# An antibody Fv against an Alicyclobacillus DUF2922 domain-containing protein

Target, the DUF2922 domain-containing protein: MATKTTLQMTFMTDQDKKVRINIPGPKAGLDANAVGQVMDLIVSKGIFAFPQGKIVKKVDAVQVSTDSTTLL

Starting Fv, numbered sequentially along its heavy (H:) and light (L:) chains: VH: EVQLQQSGAELVRAGSSVKMSCKASGYTFTSDDVNWVKQRPGQGLEWIGYIVPINGYAKYNEKFKGKTTLTVDKSSSTAYMQLRSLTSEDSAVYFCARSSFGFNEILIEYWGQGTTLTVSS VL: DISMTQGTSSLSARLGDRVTISCRASQDIEDELNWYQQKPDGTVSLLIYYASRLSSGVPSRFSGSGSGTDYSLTISTLEQEDIATYFCQQSYISSLTFGGGTKLEIK

Predicted complex (target, then binder):
Amino acid sequence: MATKTTLQMTFMTDQDKKVRINIPGPKAGLDANAVGQVMDLIVSKGIFAFPQGKIVKKVDAVQVSTDSTTLL
Amino acid sequence: EVQLQQSGAELVRAGSSVKMSCKASGYTFTSDDVNWVKQRPGQGLEWIGYIVPINGYAKYNEKFKGKTTLTVDKSSSTAYMQLRSLTSEDSAVYFCARSSFGFNEILIEYWGQGTTLTVSS
Amino acid sequence: DISMTQGTSSLSARLGDRVTISCRASQDIEDELNWYQQKPDGTVSLLIYYASRLSSGVPSRFSGSGSGTDYSLTISTLEQEDIATYFCQQSYISSLTFGGGTKLEIK
Repeated sequence: MATKTTLQMTFMTDQDKKVRINIPGPKAGLDANAVGQVMDLIVSKGIFAFPQGKIVKKVDAVQVSTDSTTLL
Repeated sequence: EVQLQQSGAELVRAGSSVKMSCKASGYTFTSDDVNWVKQRPGQGLEWIGYIVPINGYAKYNEKFKGKTTLTVDKSSSTAYMQLRSLTSEDSAVYFCARSSFGFNEILIEYWGQGTTLTVSS
Repeated sequence: DISMTQGTSSLSARLGDRVTISCRASQDIEDELNWYQQKPDGTVSLLIYYASRLSSGVPSRFSGSGSGTDYSLTISTLEQEDIATYFCQQSYISSLTFGGGTKLEIK
């Protein structure tokens, strides 16, 4: 059995479109303030290019955990 | 103690401009967006736009493009809204409100007390 | 733009009544619907977000329901402090819009 955790960070672009950046393997029990600060850095640095435009604000973040069980 | 303290009531002549302020305290100003909302007497709420303090990006309701400019001063944790070419239609209470990072795209949770603008002819 | 329609601008009810306020969006907003309360003194506060989730500190007599284009705010047992104007608001697109408001009064 394996547990996989992904942090899904959603942003808004200057074309009014949502884009997502996913981070695999984050620590369990993520601090919301720390995630918000990382997202603020991404917004302020503006280094990600998307077909949907330039990131201009953060929207939300979710942590998704998936448990896998090998049946064979 | 999140607080949004808005500047005082304004009485201005038609055709002029006004700039009102919204001073934030009790949170990290650059972490959340500031929205502006108009309410004419006896009427509903009308979203004007938001500003993202970290980079100064502003999104406007199309009805307010050309009328409104949103700015921030990060050093004083203050958001500003300028209204230009004032008419009687601009007489209203104007709210600033903080959008919390979270579940919805924009969750407006904390509201200022409002600034009353009266435009005289 | 997404227009928000509250079919009733004013509603009268008695203390203890069950009150329902409706809101219709001009398109599917996928539950990205919030409700705000404006007290007579002008104070605005968030009641419900994401159609049905209570904001922190909101009494359990408030509930939200609906989906797609049709949404409702319900007060199960009206209390004096609930006298206010209630606004729905969509956050499905970044160009936010509010309903026209429903003023709740005591009979």

All structures and binding effects described here come from prediction, not measurement.

## The heavy-chain loops around target V56 and K57

Step 1 introduces H:S99E and H:N104R, and predicted binding improves. H:S99 has no steady contact, whereas H:E99 forms a salt bridge with K57 (target residues carry no prefix). H:N104 only grazes V59, while H:R104 hydrogen-bonds through its backbone to D60, and H:K59 settles against D16. A second acid beside K57, already paired with H:D33, plausibly helps, though neither edit is tested alone. Both enter the parent sequence.

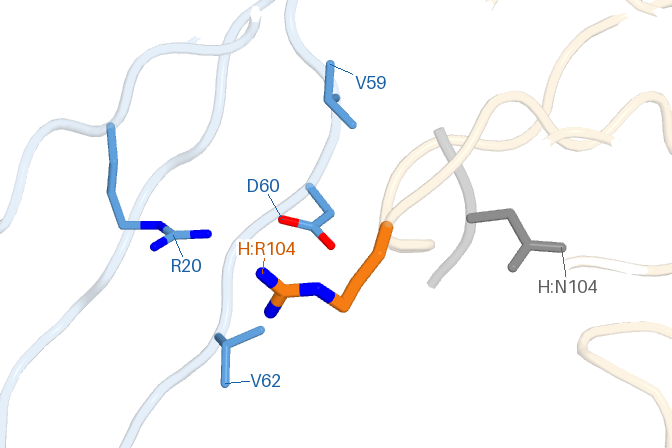
H:N104R near target R20, V59, D60 and V62, with the old side chain gray, the new one orange and target residues blue. These views use one predicted model apiece and draw its polar contacts as dashes; the text follows the consensus of the predictions, so the two can differ.

Looking at step 2, H:Y57L with H:I106T, the computed verdict is strongly unfavorable. The tyrosine spans D14 and V56, but the smaller leucine reaches only V56. Threonine gives up the isoleucine's contact with K57, and H:K59 leaves D16. Lost surface coverage is a likely cause, and the parent sequence stands.

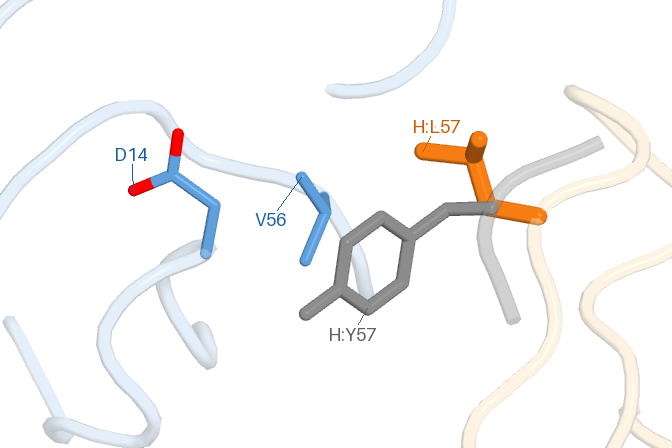
H:Y57L beside target D14 and V56.

With H:D33Y, H:I54L and H:I106E in place, step 3 is predicted to fall far below the parent sequence. H:Y33 lies against K57 and hydrogen-bonds to the K58 backbone, but forfeits the aspartate's salt bridge. H:L54 keeps D40 and V43 while losing S44. H:E106 supplies another bridge to K57, yet the set is rejected, suggesting that the placement of the charge matters.

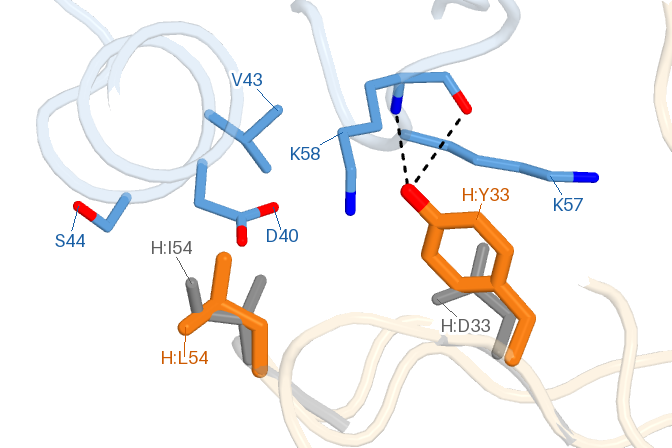
H:I54L and H:D33Y with target D40, V43, S44, K57 and K58.

In step 4, H:N55Y, H:Y57L and H:K59H make modelled binding suffer badly. The asparagine's hydrogen bond to the V56 backbone and the lysine's salt bridge to D16 disappear. The Fv shifts, putting H:Y55 against D40, L41 and S44, and H:L57 against S44. This also brings H:D33 close to the like-charged D40. The edits, which seem to remove anchors for the original orientation, are discarded.

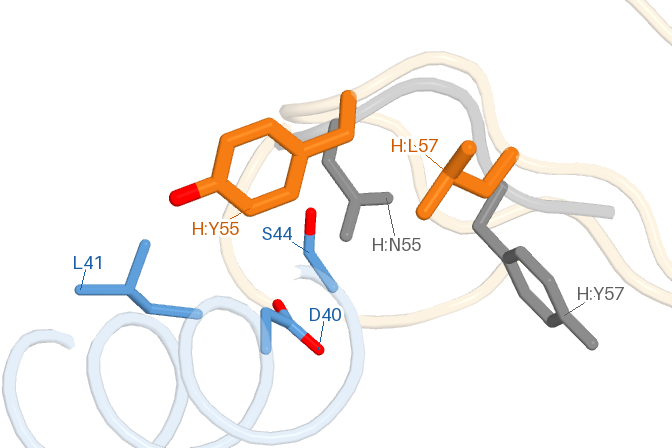
H:N55Y and H:Y57L near target D40, L41 and S44, with the old binder overlaid on the new pose.

## The neighbors of target K58 and V59

Looking at step 5, which combines H:D32H, H:E105L and H:I106N, the predicted verdict is favorable. H:H32 brushes K58, H:L105 lightly meets V59 and D60, and H:N106 replaces the isoleucine's firmer contact with K57 by faint ones with K57 and V59. Such weak contacts do not explain the gain, although removing two acids may ease repulsion from D40 and D60. All three edits are carried forward.

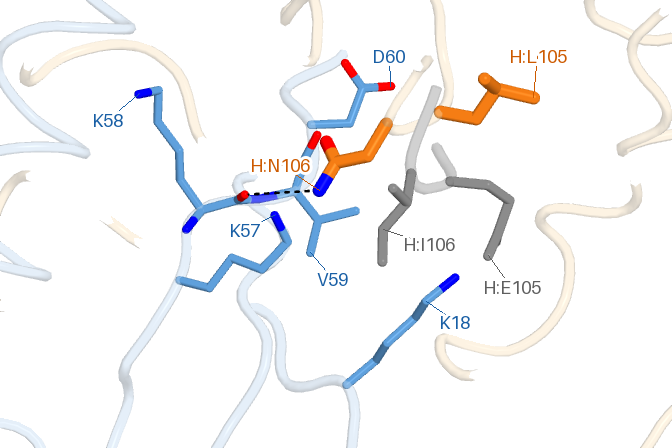
H:I106N and H:E105L with target K18, K57, K58, V59 and D60.

With H:S31Q, H:Y50L and H:N55H, step 6 is expected to underperform the parent sequence. Glutamine retains the backbone hydrogen bond to K58 but loses the serine's bond to D40. H:L50 still rests on K57, while histidine exchanges the bond to the V56 backbone for contact with V43. H:K59 also slips off D16. The short polar originals probably fit their partners better, and they stay.

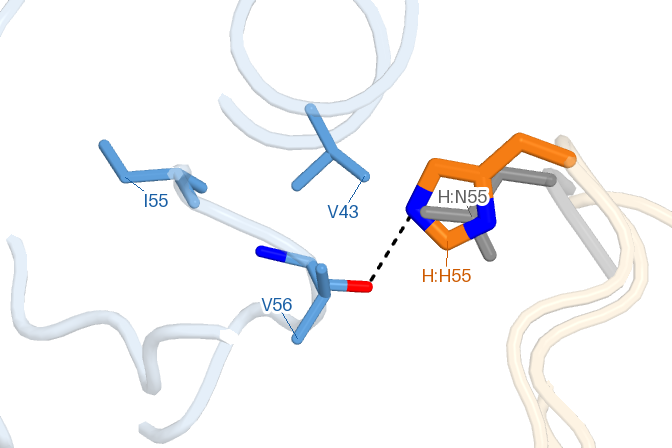
H:N55H near target V43, I55 and V56.

## The rim of the interface

In step 7, H:A58T and L:I93S leave predicted binding essentially unaffected. Neither position holds a steady contact before or after, which fits the neutral result. The parent sequence is retained.

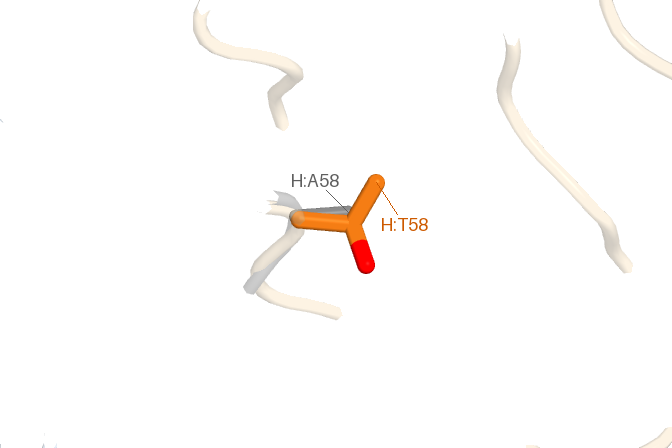
H:A58T, with no target residue close enough to draw.

Looking at H:D33N, H:Y57R and H:L105H in step 8, the modelled verdict is very unfavorable. Neutral H:N33 cannot form the K57 salt bridge. H:R57 bonds to the I55 backbone instead of covering D14 and V56, and H:H105 merely skims K18 and V59. The contacts of H:V52, H:N55 and H:K59 with K57, V56 and D16, respectively, vanish too. New hydrogen bonds from H:R104 and H:N106 apparently cannot compensate, and the set is dropped.

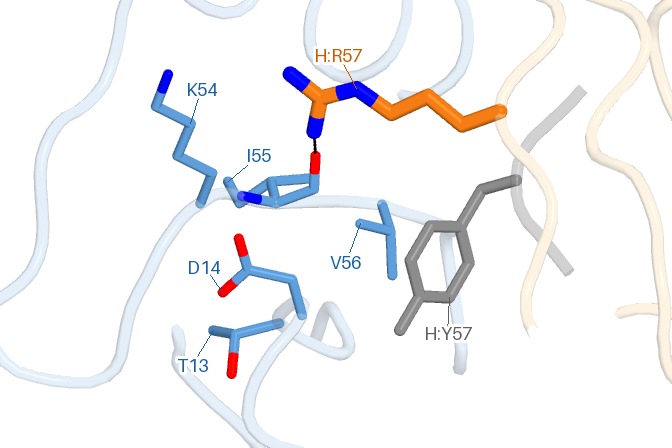
H:Y57R among target T13, D14, K54, I55 and V56.

With H:V34I, L:R53N and L:Y92E, the binder of step 9 is predicted to outbind the parent sequence. The first two positions have no steady target contact, and L:E92, like the tyrosine before it, only grazes K18. The visible gain lies elsewhere, as H:F103 now leans on D31, A32 and V35. The edits may act indirectly by repositioning CDR-H3, and together they define the new parent sequence.

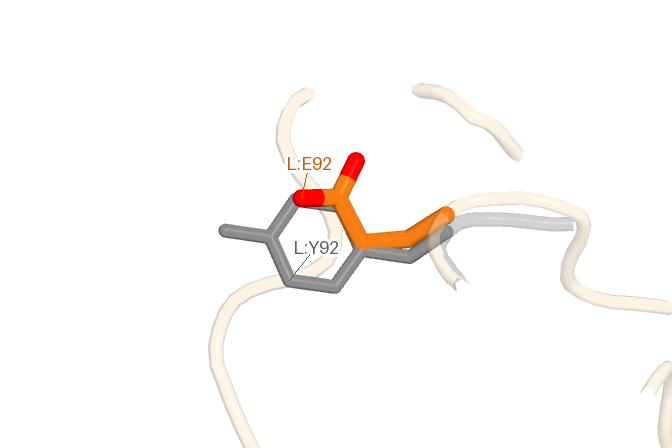
L:Y92E, with no target residue near enough to show.

## The target helix and the strand beside it

In step 10, H:S31Y, H:Y50E and H:Y57H cause a large fall in predicted binding. H:Y31 swaps the hydrogen bond to D40 for one to Q37, and H:I54 loses D40 and S44. H:E50 adds a salt bridge with K57, and H:H57 retains the tyrosine's partners. A looser hold on the helix, or too many acids around one lysine, could be responsible. None of the edits is kept.

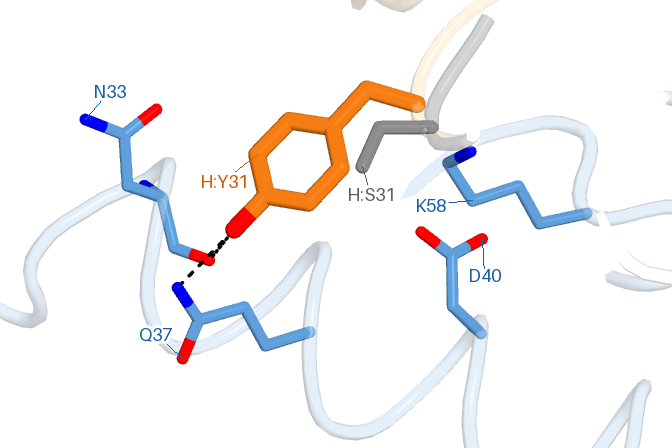
H:S31Y with target N33, Q37, D40 and K58.

Looking at step 11, with H:A58T, H:E99L and L:D31G, the computed verdict is heavily unfavorable. H:T58 and L:G31 remain away from the target, but leucine cannot reproduce the H:E99 salt bridge to K57. H:F103 leaves D31, and two hydrogen bonds present in the parent sequence break: H:R104 to A61, backbone to backbone, and H:N106 to the V59 backbone. Since H:A58T belonged to a neutral pair earlier, H:E99L is the leading suspect. The set is rejected.

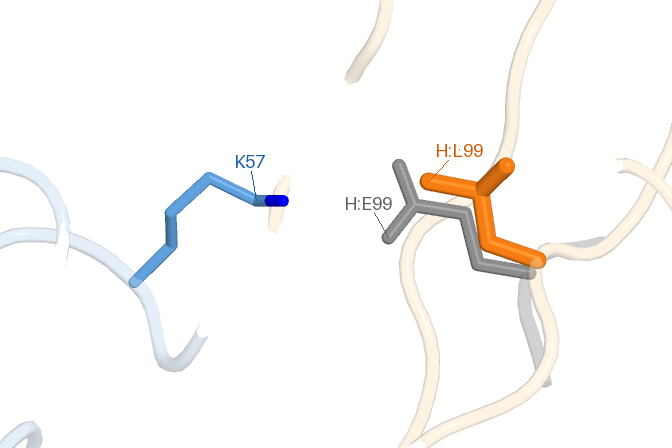
H:E99L beside target K57.

With H:F101L and H:G102E, step 12 is predicted to underperform the parent sequence, which stays. The phenylalanine reaches from G36 and M39 on the helix to K58, V59 and D60, whereas leucine retains only K58 and V59. Glutamate loses the glycine's light contacts, and H:F103 lifts off D31, A32 and V35. This spot probably suits a broad ring followed by a small, flexible residue.

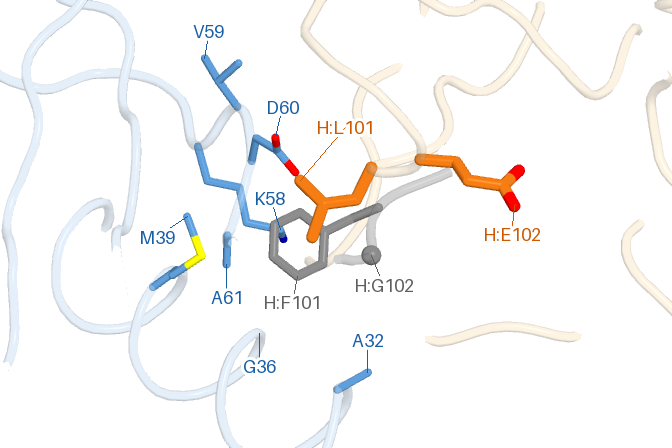
H:F101L and H:G102E with target A32, G36, M39, K58, V59, D60 and A61.

In step 13, H:S31K, H:N55V and H:F101E make modelled binding suffer severely. H:K31 gains a salt bridge to D40, but H:V55 trades the V56 hydrogen bond for nonpolar contact with V43 and V56. H:E101 holds no steady contact, as might be expected of an acid offered a partly hydrophobic site beside D60. The pose shifts, H:R104 and H:N106 lose their bonds to the strand, and the edits are set aside.

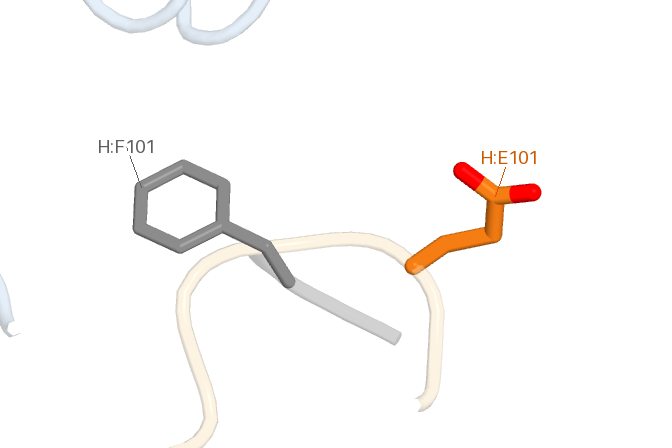
H:F101E, with the old binder overlaid on the new pose and no target residue close enough to draw.

## CDR-H3 and its supporting contacts

Looking at H:S31N, H:Y50F and H:N106G in step 14, the predicted verdict is unfavorable. H:N31 loses the bond to D40, while H:F50 preserves the contact with K57. Glycine has no side chain to hold the V59 backbone. H:L105 moves against K57 and V59, but H:I54 and H:F103 surrender helix contacts. The missing hydrogen bonds plausibly loosen the fit, and the parent sequence is unchanged.

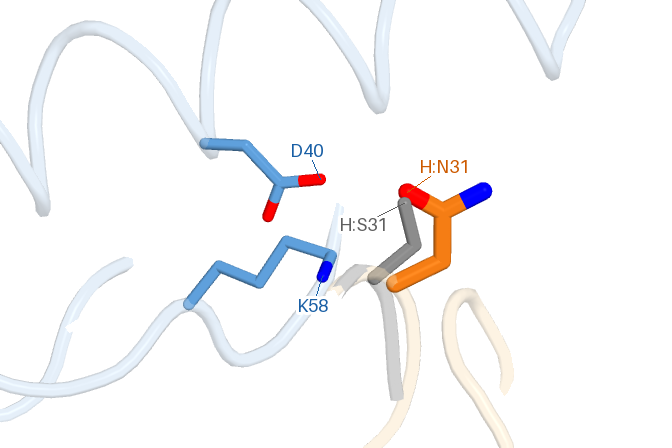
H:S31N near target D40 and K58.

With H:R104N, H:L105E and H:N106I, step 15 restores three starting residues and is expected to bind less well than the parent sequence. H:N104 bonds through its backbone to K18 and D60, replacing the arginine's contacts with A61 and V62. H:E105 remains marginal, and H:I106 returns to K57 without bonding to V59. H:F103 also loses D31, A32 and V35, suggesting that this stretch positions the loop. The reversions are not adopted.

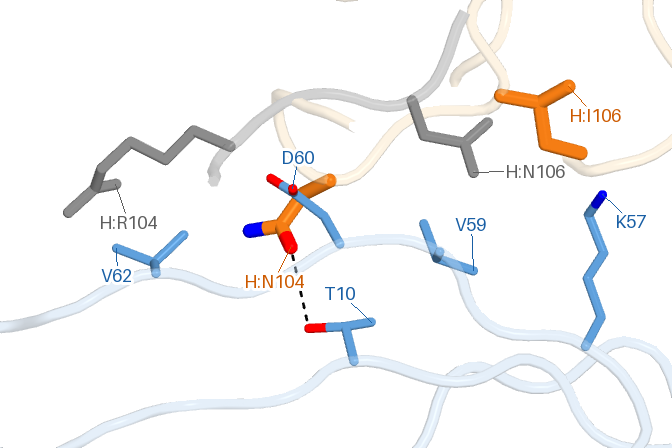
H:R104N and H:N106I with target T10, K57, V59, D60 and V62, the old binder overlaid on the new pose.

In step 16, H:D33E, H:E99S and L:I93T weaken predicted binding. The longer H:E33 touches K57 without forming a salt bridge, and H:S99 loses contact, so both bridges are gone. L:T93 stays clear of the target. H:F101 also withdraws from G36, M39 and D60, hinting that the charge pairs help seat it. The parent sequence is kept.

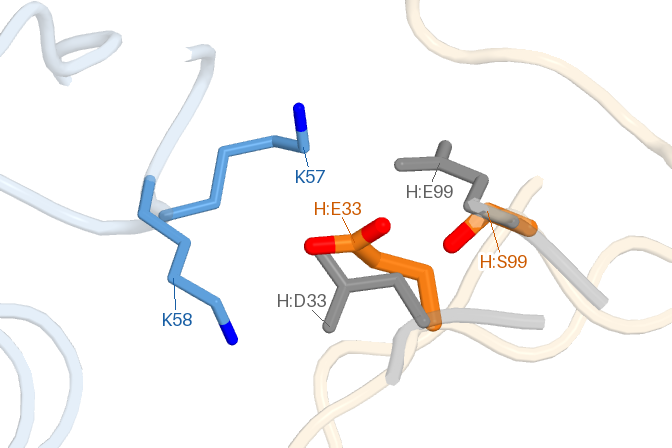
H:D33E and H:E99S beside target K57 and K58.

## The interface as a whole

The best design is that of step 9, carrying H:D32H, H:V34I, H:S99E, H:N104R, H:E105L, H:I106N, L:R53N and L:Y92E. It is predicted to bind far better than the starting Fv, through a confidently modelled interface.

Its sequence is: VH: EVQLQQSGAELVRAGSSVKMSCKASGYTFTSHDINWVKQRPGQGLEWIGYIVPINGYAKYNEKFKGKTTLTVDKSSSTAYMQLRSLTSEDSAVYFCARESFGFRLNLIEYWGQGTTLTVSS VL: DISMTQGTSSLSARLGDRVTISCRASQDIEDELNWYQQKPDGTVSLLIYYASNLSSGVPSRFSGSGSGTDYSLTISTLEQEDIATYFCQQSEISSLTFGGGTKLEIK

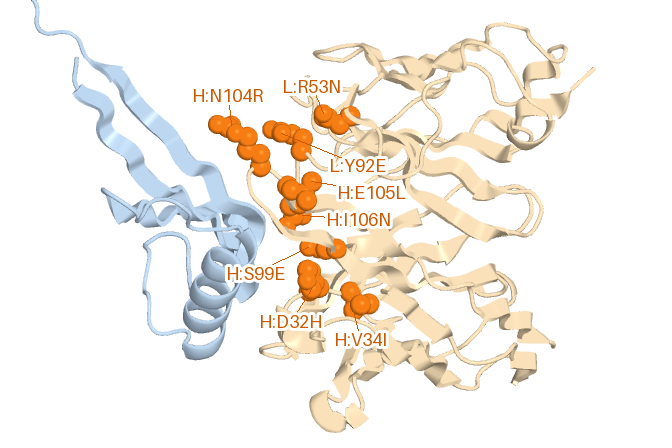
The whole final complex, with the target pale blue, the binder pale orange and side chains that differ from the start as orange spheres.

Because edits always come in groups, the preferences of single positions are inferences. The predictions favor surrounding K57 with two well-placed acids, H:D33 and H:E99, while H:Y50 and H:V52 rest against its side chain. They favor aromatic rings at H:F101 and H:F103 between helix and strand, with glycine separating them, and at H:Y57 over D14 and V56. H:I54 covers the helix at D40, V43 and S44.

Short polar side chains suit the hydrogen-bonding sites: H:S31 for D40, H:N55 for the V56 backbone and H:N106 for the V59 backbone. H:R104 pairs with the backbone of A61, while H:K59 and L:S94 hold D16.

The predictions disfavor shrinking or charging the rings at H:Y57 and H:F101, replacing the short polar anchors, and neutralizing or lengthening the acids at K57. Every design that adds a new salt bridge while giving up established contacts fares worse in the models.